Nanobody designs against the bL12 C-terminal domain

The starting design was a 126-residue nanobody that rested mainly through its CDR2 and CDR3 loops on the target, a large ribosomal subunit protein bL12 C-terminal domain-containing protein from Amniota. All structures and binding outcomes here were computed, not measured. Residues are numbered sequentially along each chain, not by an antibody convention.

Target sequence: MGGMVPGAVPAATAPEAAEEDIPKQKERTHFTVCLTEAKPVDKVKLIKEIKNFVQGINLVQAKKLVESLPQEIKANVAKAEAEKIKQALEAVGGTAVLE

Starting nanobody: QVQLQESGGGLVAAGGSLRLSCAASGNVDIIARMGWYRQAPGKERELVASISRRGFTAYADSVKGRFTISRDNAKNTVYLAMASLKPEDTAVYYCAASPNLYALLTSGPDDNDIYWGQGTQVTVSS

Backbone model:
């Protein structure tokens, strides 16, 4: 049972020194929320959730958007709003990323 | 402000391939999505495919697996690679662009924020 380092994660071995040279006051402040996947059973809930927080989208557009994943859901929003939208999409079964 | 120029149409035998190009000029920074519609004689204009600035695509069911939309950001150009062409693909193909991220996802009526090209004829013969 023990002794396996559960993919402690090859990607986590990035050089830490390079990261220390990067993070200053120039970090990104705006993000685009992308919905990448949805299970068929979750699509109706996702369509309704998207209609609730995307102003100006109609039901047909929201349906087509969910049926043509991956797609951008909302572009160029502040980090806090982007995270809220991501969490809302995930709560109804979507897989979302911030870009 | 945005101008679209299509090229690449023509006559091709069934089963053949064509590649359409659409170059955008003018105020191209406002464009969020570009794509292709088509209209056959006596039919309504329908969405074929669209692509966002970040490369997210949408396709009509009738062309999935046969057509591929792509873009070249350096040239502000969108391409439609059409393979396994059928006579029912015969139509005038129109390039479209919109500043609205949610436009160009349906064939139905859309808002007034769409810029259109003049169209290029694609004819697929038996």
């Amino acid at each position: 049972m023990g002794g396996m380092v559960p993919g402690a994660v090859p990607a986590a071995t990035a050089p830490e020194a390079a990261e220390e040279d990067i993070p200053k006051q120039k970090e990104r402040t705006h993000f685009t929320v992308c919905l990448t996947e949805a299970k068929p059973v979750d699509k109706v809930k996702l369509i309704k959730e998207i209609k609730n927080f995307v102003q100006g989208i109609n039901l047909v557009q929201a349906k087509k958007l969910v049926e043509s994943l991956p797609q951008e859901i909302k572009a160029n929003v502040a980090k806090a709003e982007a995270e809220k939208i991501k969490q809302a999409l995930e709560a109804v079964g979507g897989t979302a990323v911030l870009e | 402000q945005v101008q679209l120029q299509e090229s690449g149409g023509g006559l091709v035998a069934a089963g053949g391939s064509l590649r359409l190009s659409c170059a955008a000029s003018g105020n191209v920074d406002i464009i969020a999505r570009m794509g292709w519609y088509r209209q056959a004689p006596g039919k309504e204009r329908e969405l074929v495919a669209s692509i966002s600035r970040r490369g997210f695509t949408a396709y009509a069911d009738s062309v999935k697996g046969r057509f591929t939309i792509s873009r070249d950001n350096a040239k502000n150009t969108v391409y439609l690679a059409m393979a396994s062409l059928k006579p029912e693909d015969t139509a005038v193909y129109y390039c479209a662009a919109s500043p609205n991220l949610y436009a160009l996802l349906t064939s139905g009526p859309d808002d007034n924020d769409i810029y259109w090209g003049q169209g290029t004829q694609v004819t697929v013969s038996s």

CDR2 lay against the target's strands, with binder Ser52, Arg54, Phe56 and Thr57 gathered around target Gln71 and Glu72. In CDR3, Leu101 also touched target Glu72, Tyr102 sat among hydrophobic side chains, and Leu105 and Thr106 leaned on the target helix bearing Val60, Lys64 and Leu65. CDR1 reached the target through Arg33.

The first design made Phe56→Leu, replacing a ring that lay against target Cys34, Pro70, Gln71 and Glu72. It ranked lower than the start, which remained the incumbent. No reliable binding pose emerged, but leucine may cover this patch less well than a flat ring.

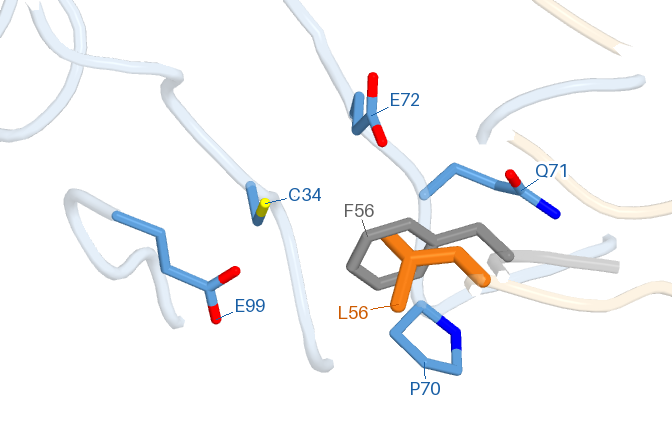
Phe56→Leu is shown near target Cys34, Pro70, Gln71 and Glu72, with the old side chain gray, the new one orange and target residues blue. Dashes in these pictures mark polar contacts in a single prediction; the text follows the consensus of the predictions, so the two can differ.

Arg33→Leu and Ser52→Lys together replaced hydrogen-bond partners of target Gln71 and Glu72, respectively. Predicted binding was far weaker, and the nanobody could not be placed with confidence. Lost hydrogen bonds or crowding by the long lysine could be responsible.

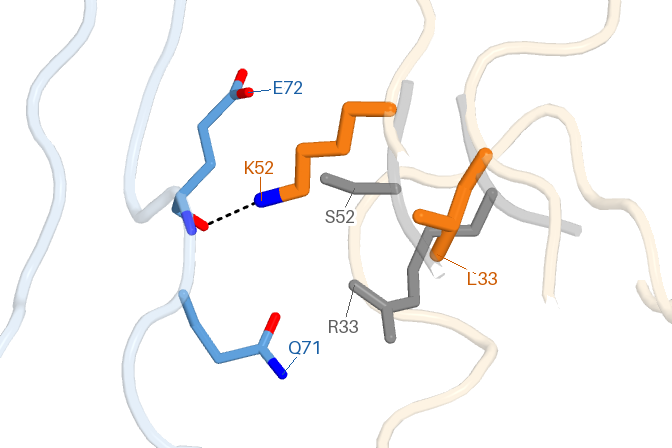
Ser52→Lys and Arg33→Leu are shown with target Gln71 and Glu72.

Ala58→Val enlarged a CDR2 residue that only grazed target Ser68 and Gln71. The design ranked higher and became the incumbent. Valine packed against target Lys64, and its branched hydrocarbon probably suited the nonpolar stem of that lysine. This apparently outweighed the loss of binder Arg33's hydrogen bond to Gln71 and binder Thr106's contact with Lys64.

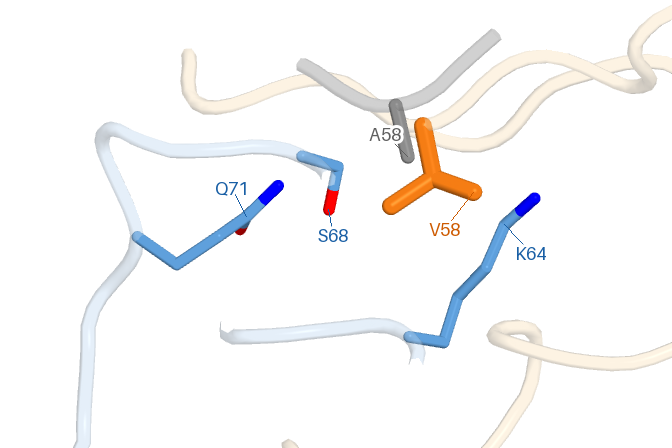
Ala58→Val is shown with target Lys64, Ser68 and Gln71.

Val58→Thr and Tyr59→Asp altered neighbours that both met target Lys64, the valine by packing and the tyrosine by a backbone hydrogen bond. Predicted affinity fell, and the pair was dropped. Both new residues merely brushed Lys64, and the aspartate formed no salt bridge, suggesting a looser hold on the helix.

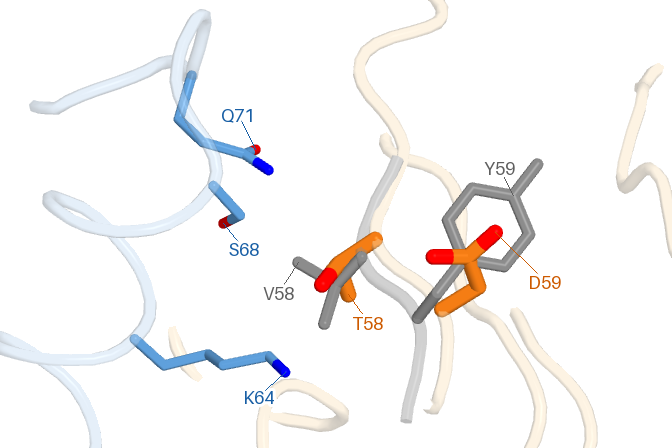
Val58→Thr and Tyr59→Asp are shown with target Lys64, Ser68 and Gln71.

The next design combined Val28→Ile, at a CDR1 position without lasting target contact, with Phe56→Tyr, on the ring covering target Cys34 and Pro70 through Glu72. The result was a predicted gain, and both mutations were carried forward. Tyrosine kept the ring's packing and added a hydrogen bond to target Glu99. Since Ile28 stayed off the interface, the new hydroxyl is the likelier cause, although it was not tested alone.

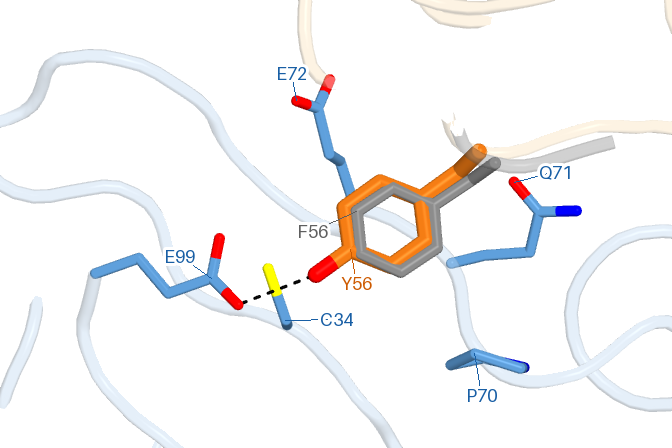
Phe56→Tyr is shown with target Cys34, Pro70, Gln71, Glu72 and Glu99.

Ile31→Phe changed another CDR1 residue with no persistent contact. The ranking hardly moved, and the incumbent stood. Phenylalanine found no partner either, while binder Arg54 exchanged its salt bridge with target Glu72 for a backbone hydrogen bond.

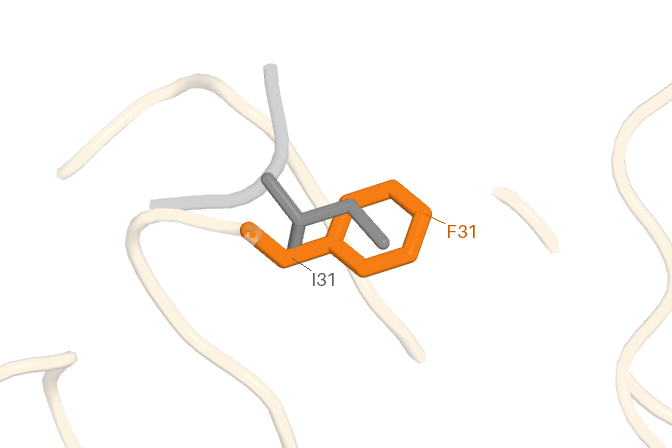
Ile31→Phe is shown with no target residue near enough to draw.

Thr57→Ser was paired with Ala103→Leu. The threonine made a backbone hydrogen bond to target Gln71, and the alanine skimmed target Gln61. Predicted binding was about the same, so neither was kept. Serine preserved the bond, as expected for a main-chain interaction, and leucine still only skimmed Gln61. Binder Arg54 again lost its salt bridge without evident cost.

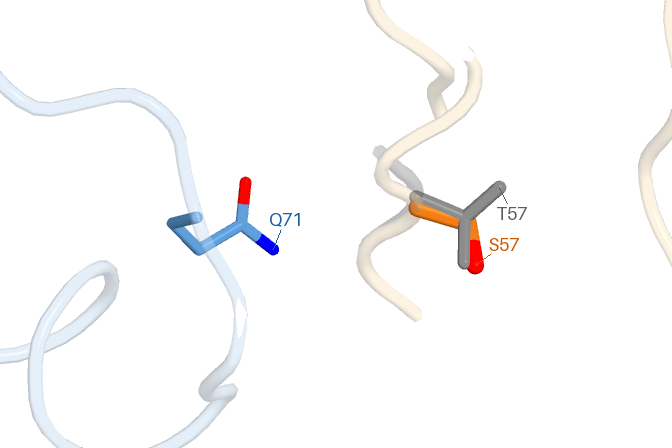
Thr57→Ser is shown with target Gln71.

Arg54→Lys, Tyr102→Leu and Thr106→Pro came together. The arginine had hydrogen-bonded to target Thr32 and paired with Glu72, and the threonine had touched target Val60. The tyrosine had nestled among target Val54, Ile57, Leu65 and Ile73, with a backbone hydrogen bond to Gln61 and a hydrogen bond to the backbone of Ile73. This design ranked far lower and gave no dependable pose. Removing the ring or constraining CDR3 with proline could each have disrupted the fit.

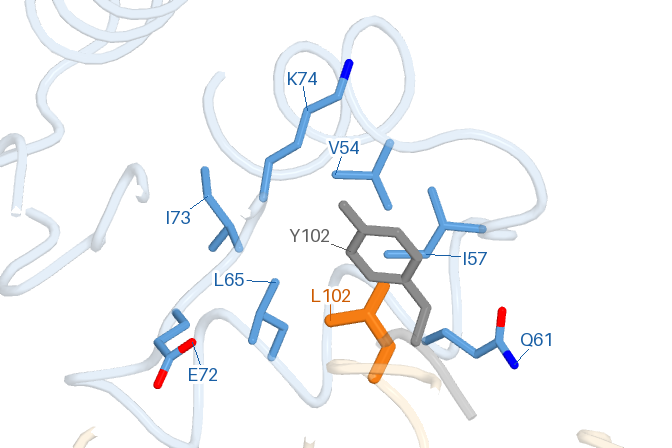
Tyr102→Leu is shown with target Val54, Ile57, Gln61, Leu65 and Ile73.

Ile30→Ser put a small polar residue at a CDR1 site with no stable hold on the target. Predicted affinity was essentially unchanged, and the mutation was not retained. Serine also stayed clear of the interface, which probably explains the indifference.

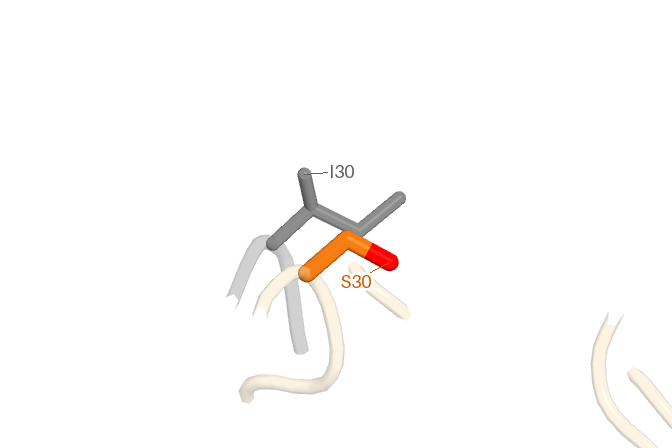
Ile30→Ser is shown with no target residue within drawing range.

Tyr56→Lys and Tyr102→Phe changed the tyrosines that hydrogen-bonded to target Glu99 and the Ile73 backbone, respectively. A predicted loss followed. Lysine formed a salt bridge with Glu99 but gave up target Cys34, while phenylalanine kept the hydrophobic contacts but lacked the bond to Ile73. Binder Leu105 also slipped off target Lys64. The new charge pair seemingly could not make up for these losses.

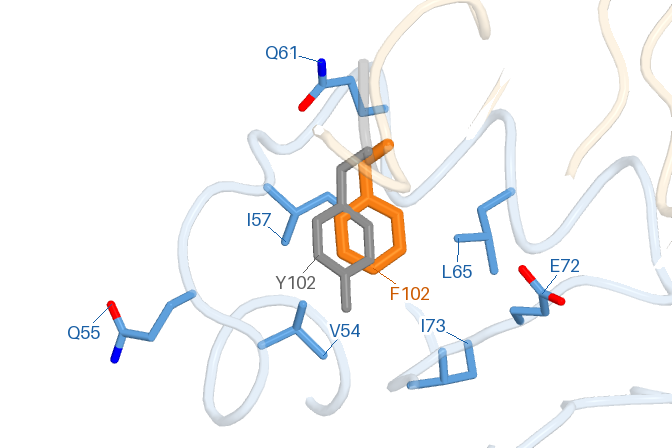
Tyr102→Phe is shown with target Val54, Ile57, Gln61, Leu65 and Ile73.

Arg54→Lys was then made alone, at the residue bonded to target Thr32 and Glu72. It ranked about level with the incumbent, which kept its place. Lysine lay against both residues without the hydrogen bond or salt bridge. Those bonds therefore looked dispensable, and the earlier triple mutant's loss more likely arose in CDR3.

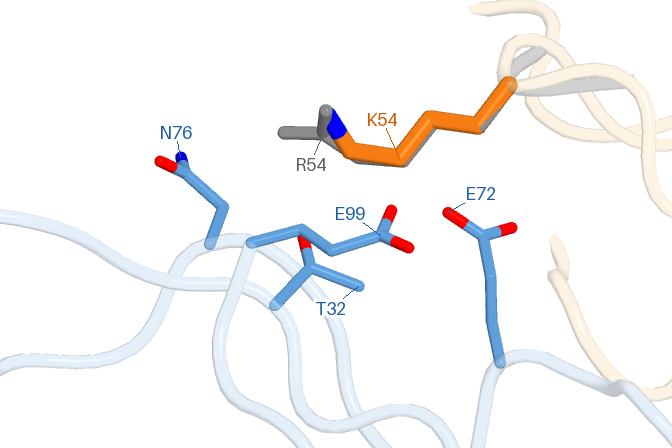
Arg54→Lys is shown with target Thr32, Glu72, Asn76 and Glu99.

Another design joined Ser52→Arg, Tyr102→Met and Thr106→Val. In the incumbent, the serine lightly touched target Glu72, the tyrosine occupied the hydrophobic patch around target Ile73, and the threonine met target Val60. Predicted affinity fell sharply. With no trustworthy pose, the cause is uncertain, though a bulky residue at binder position 52 and a missing ring at 102 had each accompanied a large loss before.

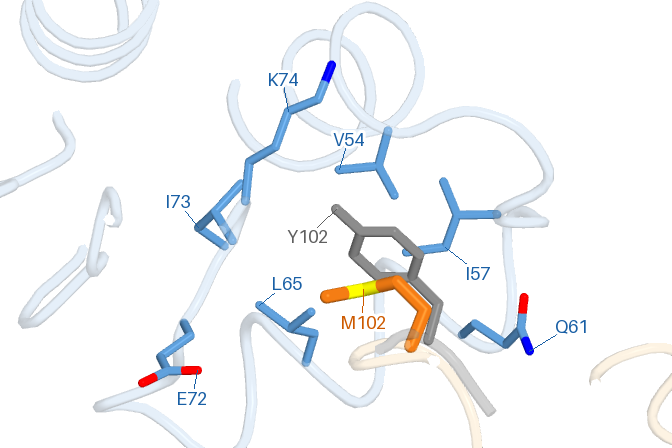
Tyr102→Met is shown with target Val54, Ile57, Gln61, Leu65 and Ile73.

Val58→Thr, on its own, swapped a methyl for a hydroxyl in the side chain resting on target Lys64. Predicted binding was weaker. Threonine made only glancing contact with target Lys64, Ser68 and Gln71. Because the two side chains are similar in shape, valine's nonpolar character appears to matter, and this mutation could account for the earlier loss alongside Tyr59→Asp.

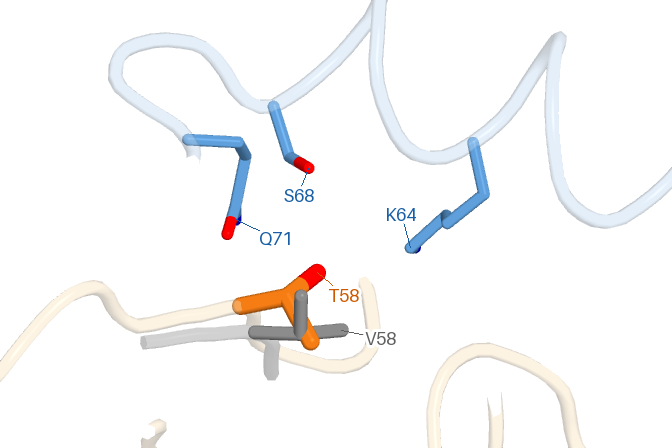
Val58→Thr is shown with target Lys64, Ser68 and Gln71.

Arg54→His and Tyr56→Leu replaced residues that between them spanned target Thr32, Cys34, Pro70 through Glu72, and Glu99. The design ranked far below the incumbent. Histidine touched and hydrogen-bonded to Glu72 but no longer reached Thr32, and leucine lost Cys34 and Glu99. The shorter side chains probably covered too little of the strand surface.

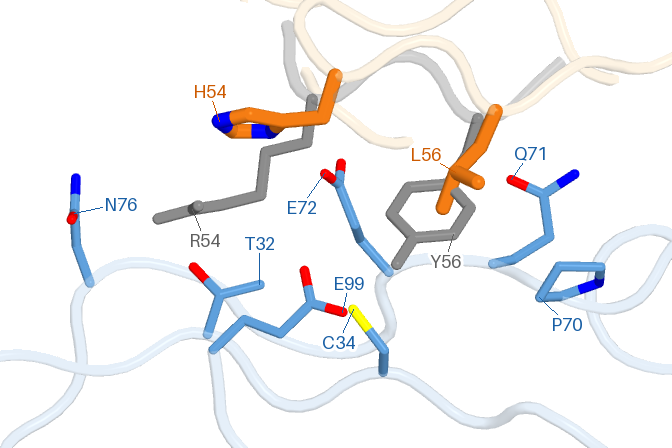
Tyr56→Leu and Arg54→His are shown with target Thr32, Cys34, Pro70, Gln71, Glu72 and Glu99.

Tyr56→Glu and Tyr102→Met exchanged the rings lying against target Cys34 and Ile73, respectively, for flexible chains. The predicted loss was large. Glutamate lost target Cys34 and Glu99, and although it bonded to the Glu72 backbone, it brought like charges together there. Methionine kept the hydrophobic contacts but not the hydrogen bonds to target Gln61 and Ile73. Elsewhere, binder Arg33 regained target Gln71 and binder Leu105 left target Lys64. Repulsion and lost polar anchoring may both have contributed.

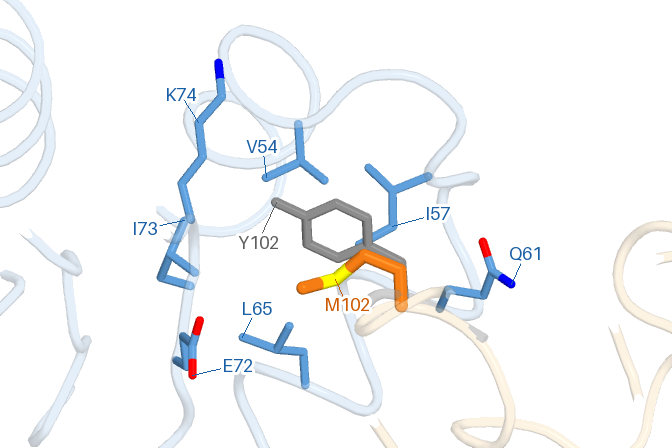
Tyr102→Met is shown among target Val54, Ile57, Gln61, Leu65 and Ile73.

Ile31→Phe, Thr57→Tyr and Tyr59→Asp were tried together. The isoleucine had no regular partner, the threonine made its backbone hydrogen bond to target Gln71, and the tyrosine by now only brushed target Lys64. Predicted affinity rose, and this design became the incumbent. The pose shifted, yet each new residue made much the same contacts as the old one, so the contacts do not explain the gain and no single mutation can be credited.

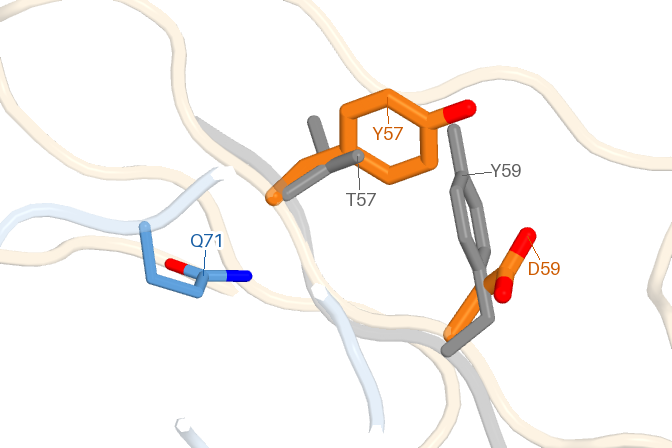
Thr57→Tyr and Tyr59→Asp are shown with target Gln71.

Val58→Tyr placed an aromatic ring where valine packed against target Lys64. Predicted binding was much weaker, and valine stayed. Tyrosine still lay against Lys64 and even hydrogen-bonded to it, so the contacts alone give no reason. The site may be too tight to take a ring comfortably.

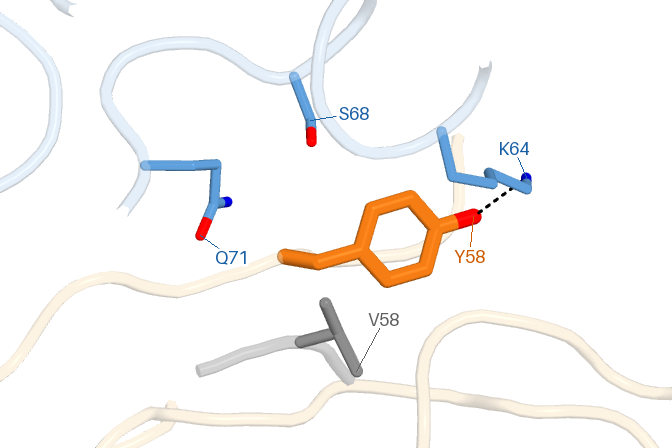
Val58→Tyr is shown with target Lys64, Ser68 and Gln71.

Ala103→Gly removed a CDR3 methyl group that had no consistent target contact. The design ranked about the same and was not adopted. Glycine made no contact itself, but binder Tyr102 lost its hold on target Leu65 and Ile73, while binder Leu101 gained target Lys74 and Ala75 and binder Arg33 bonded to target Gln71. A more flexible loop may have traded one set of contacts for another.

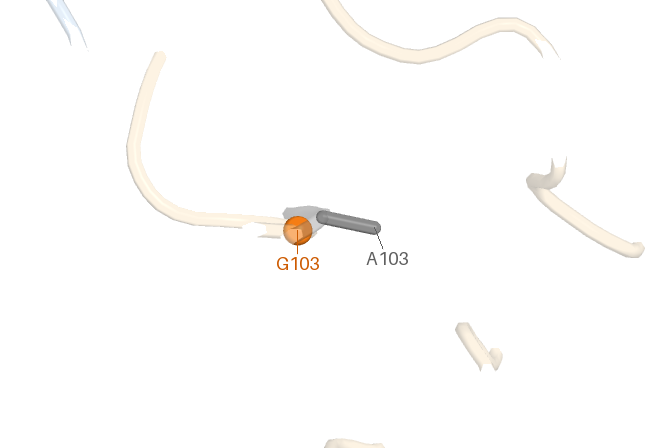
Ala103→Gly is shown with no target residue close enough to appear.

The best design overall carried Val28→Ile, Ile31→Phe, Phe56→Tyr, Thr57→Tyr, Ala58→Val and Tyr59→Asp. It ranked far higher than the start, and its interface was predicted with confidence.

Final nanobody: QVQLQESGGGLVAAGGSLRLSCAASGNIDIFARMGWYRQAPGKERELVASISRRGYYVDADSVKGRFTISRDNAKNTVYLAMASLKPEDTAVYYCAASPNLYALLTSGPDDNDIYWGQGTQVTVSS

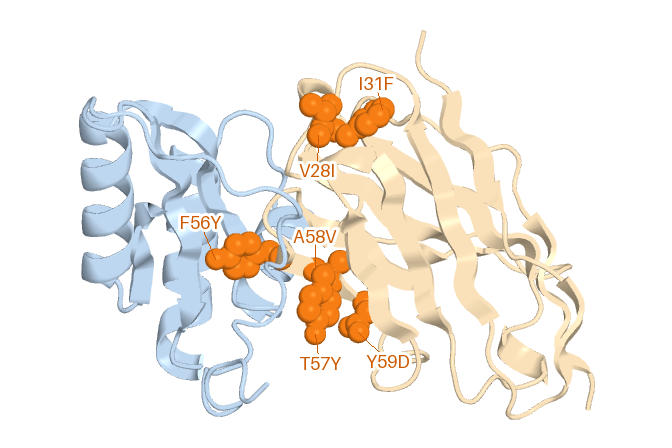
The whole final complex is shown with the target pale blue, the binder pale orange and the side chains that differ from the start as orange spheres.

The predictions favor a binder that holds the target's strands with CDR2 and its helix and adjoining hydrophobic patch with CDR3. In CDR2, they favor tyrosine at 56, covering target Cys34 and Pro70 through Glu72 while bonding to Glu99, and a compact nonpolar valine at 58 against target Lys64. Binder Ser52 hydrogen-bonded to target Glu72 in the final model. Binder Arg54 lay against target Thr32 and Glu72 and ended up paired with Glu99, though lysine had served about equally well there. In CDR3, the favored arrangement has Tyr102 combining hydrophobic packing with hydrogen bonds, supported by Leu101, Leu105 and Thr106, although none of these was mutated alone.

The predictions argue against threonine or tyrosine at binder position 58 and nonaromatic residues at 56. Long basic residues at 52 and replacements of Tyr102 or Thr106 also look best avoided, on the evidence of combined mutations only. Binder positions 30, 31, 57 and 103 tolerated the substitutions tried and appear to offer the most freedom.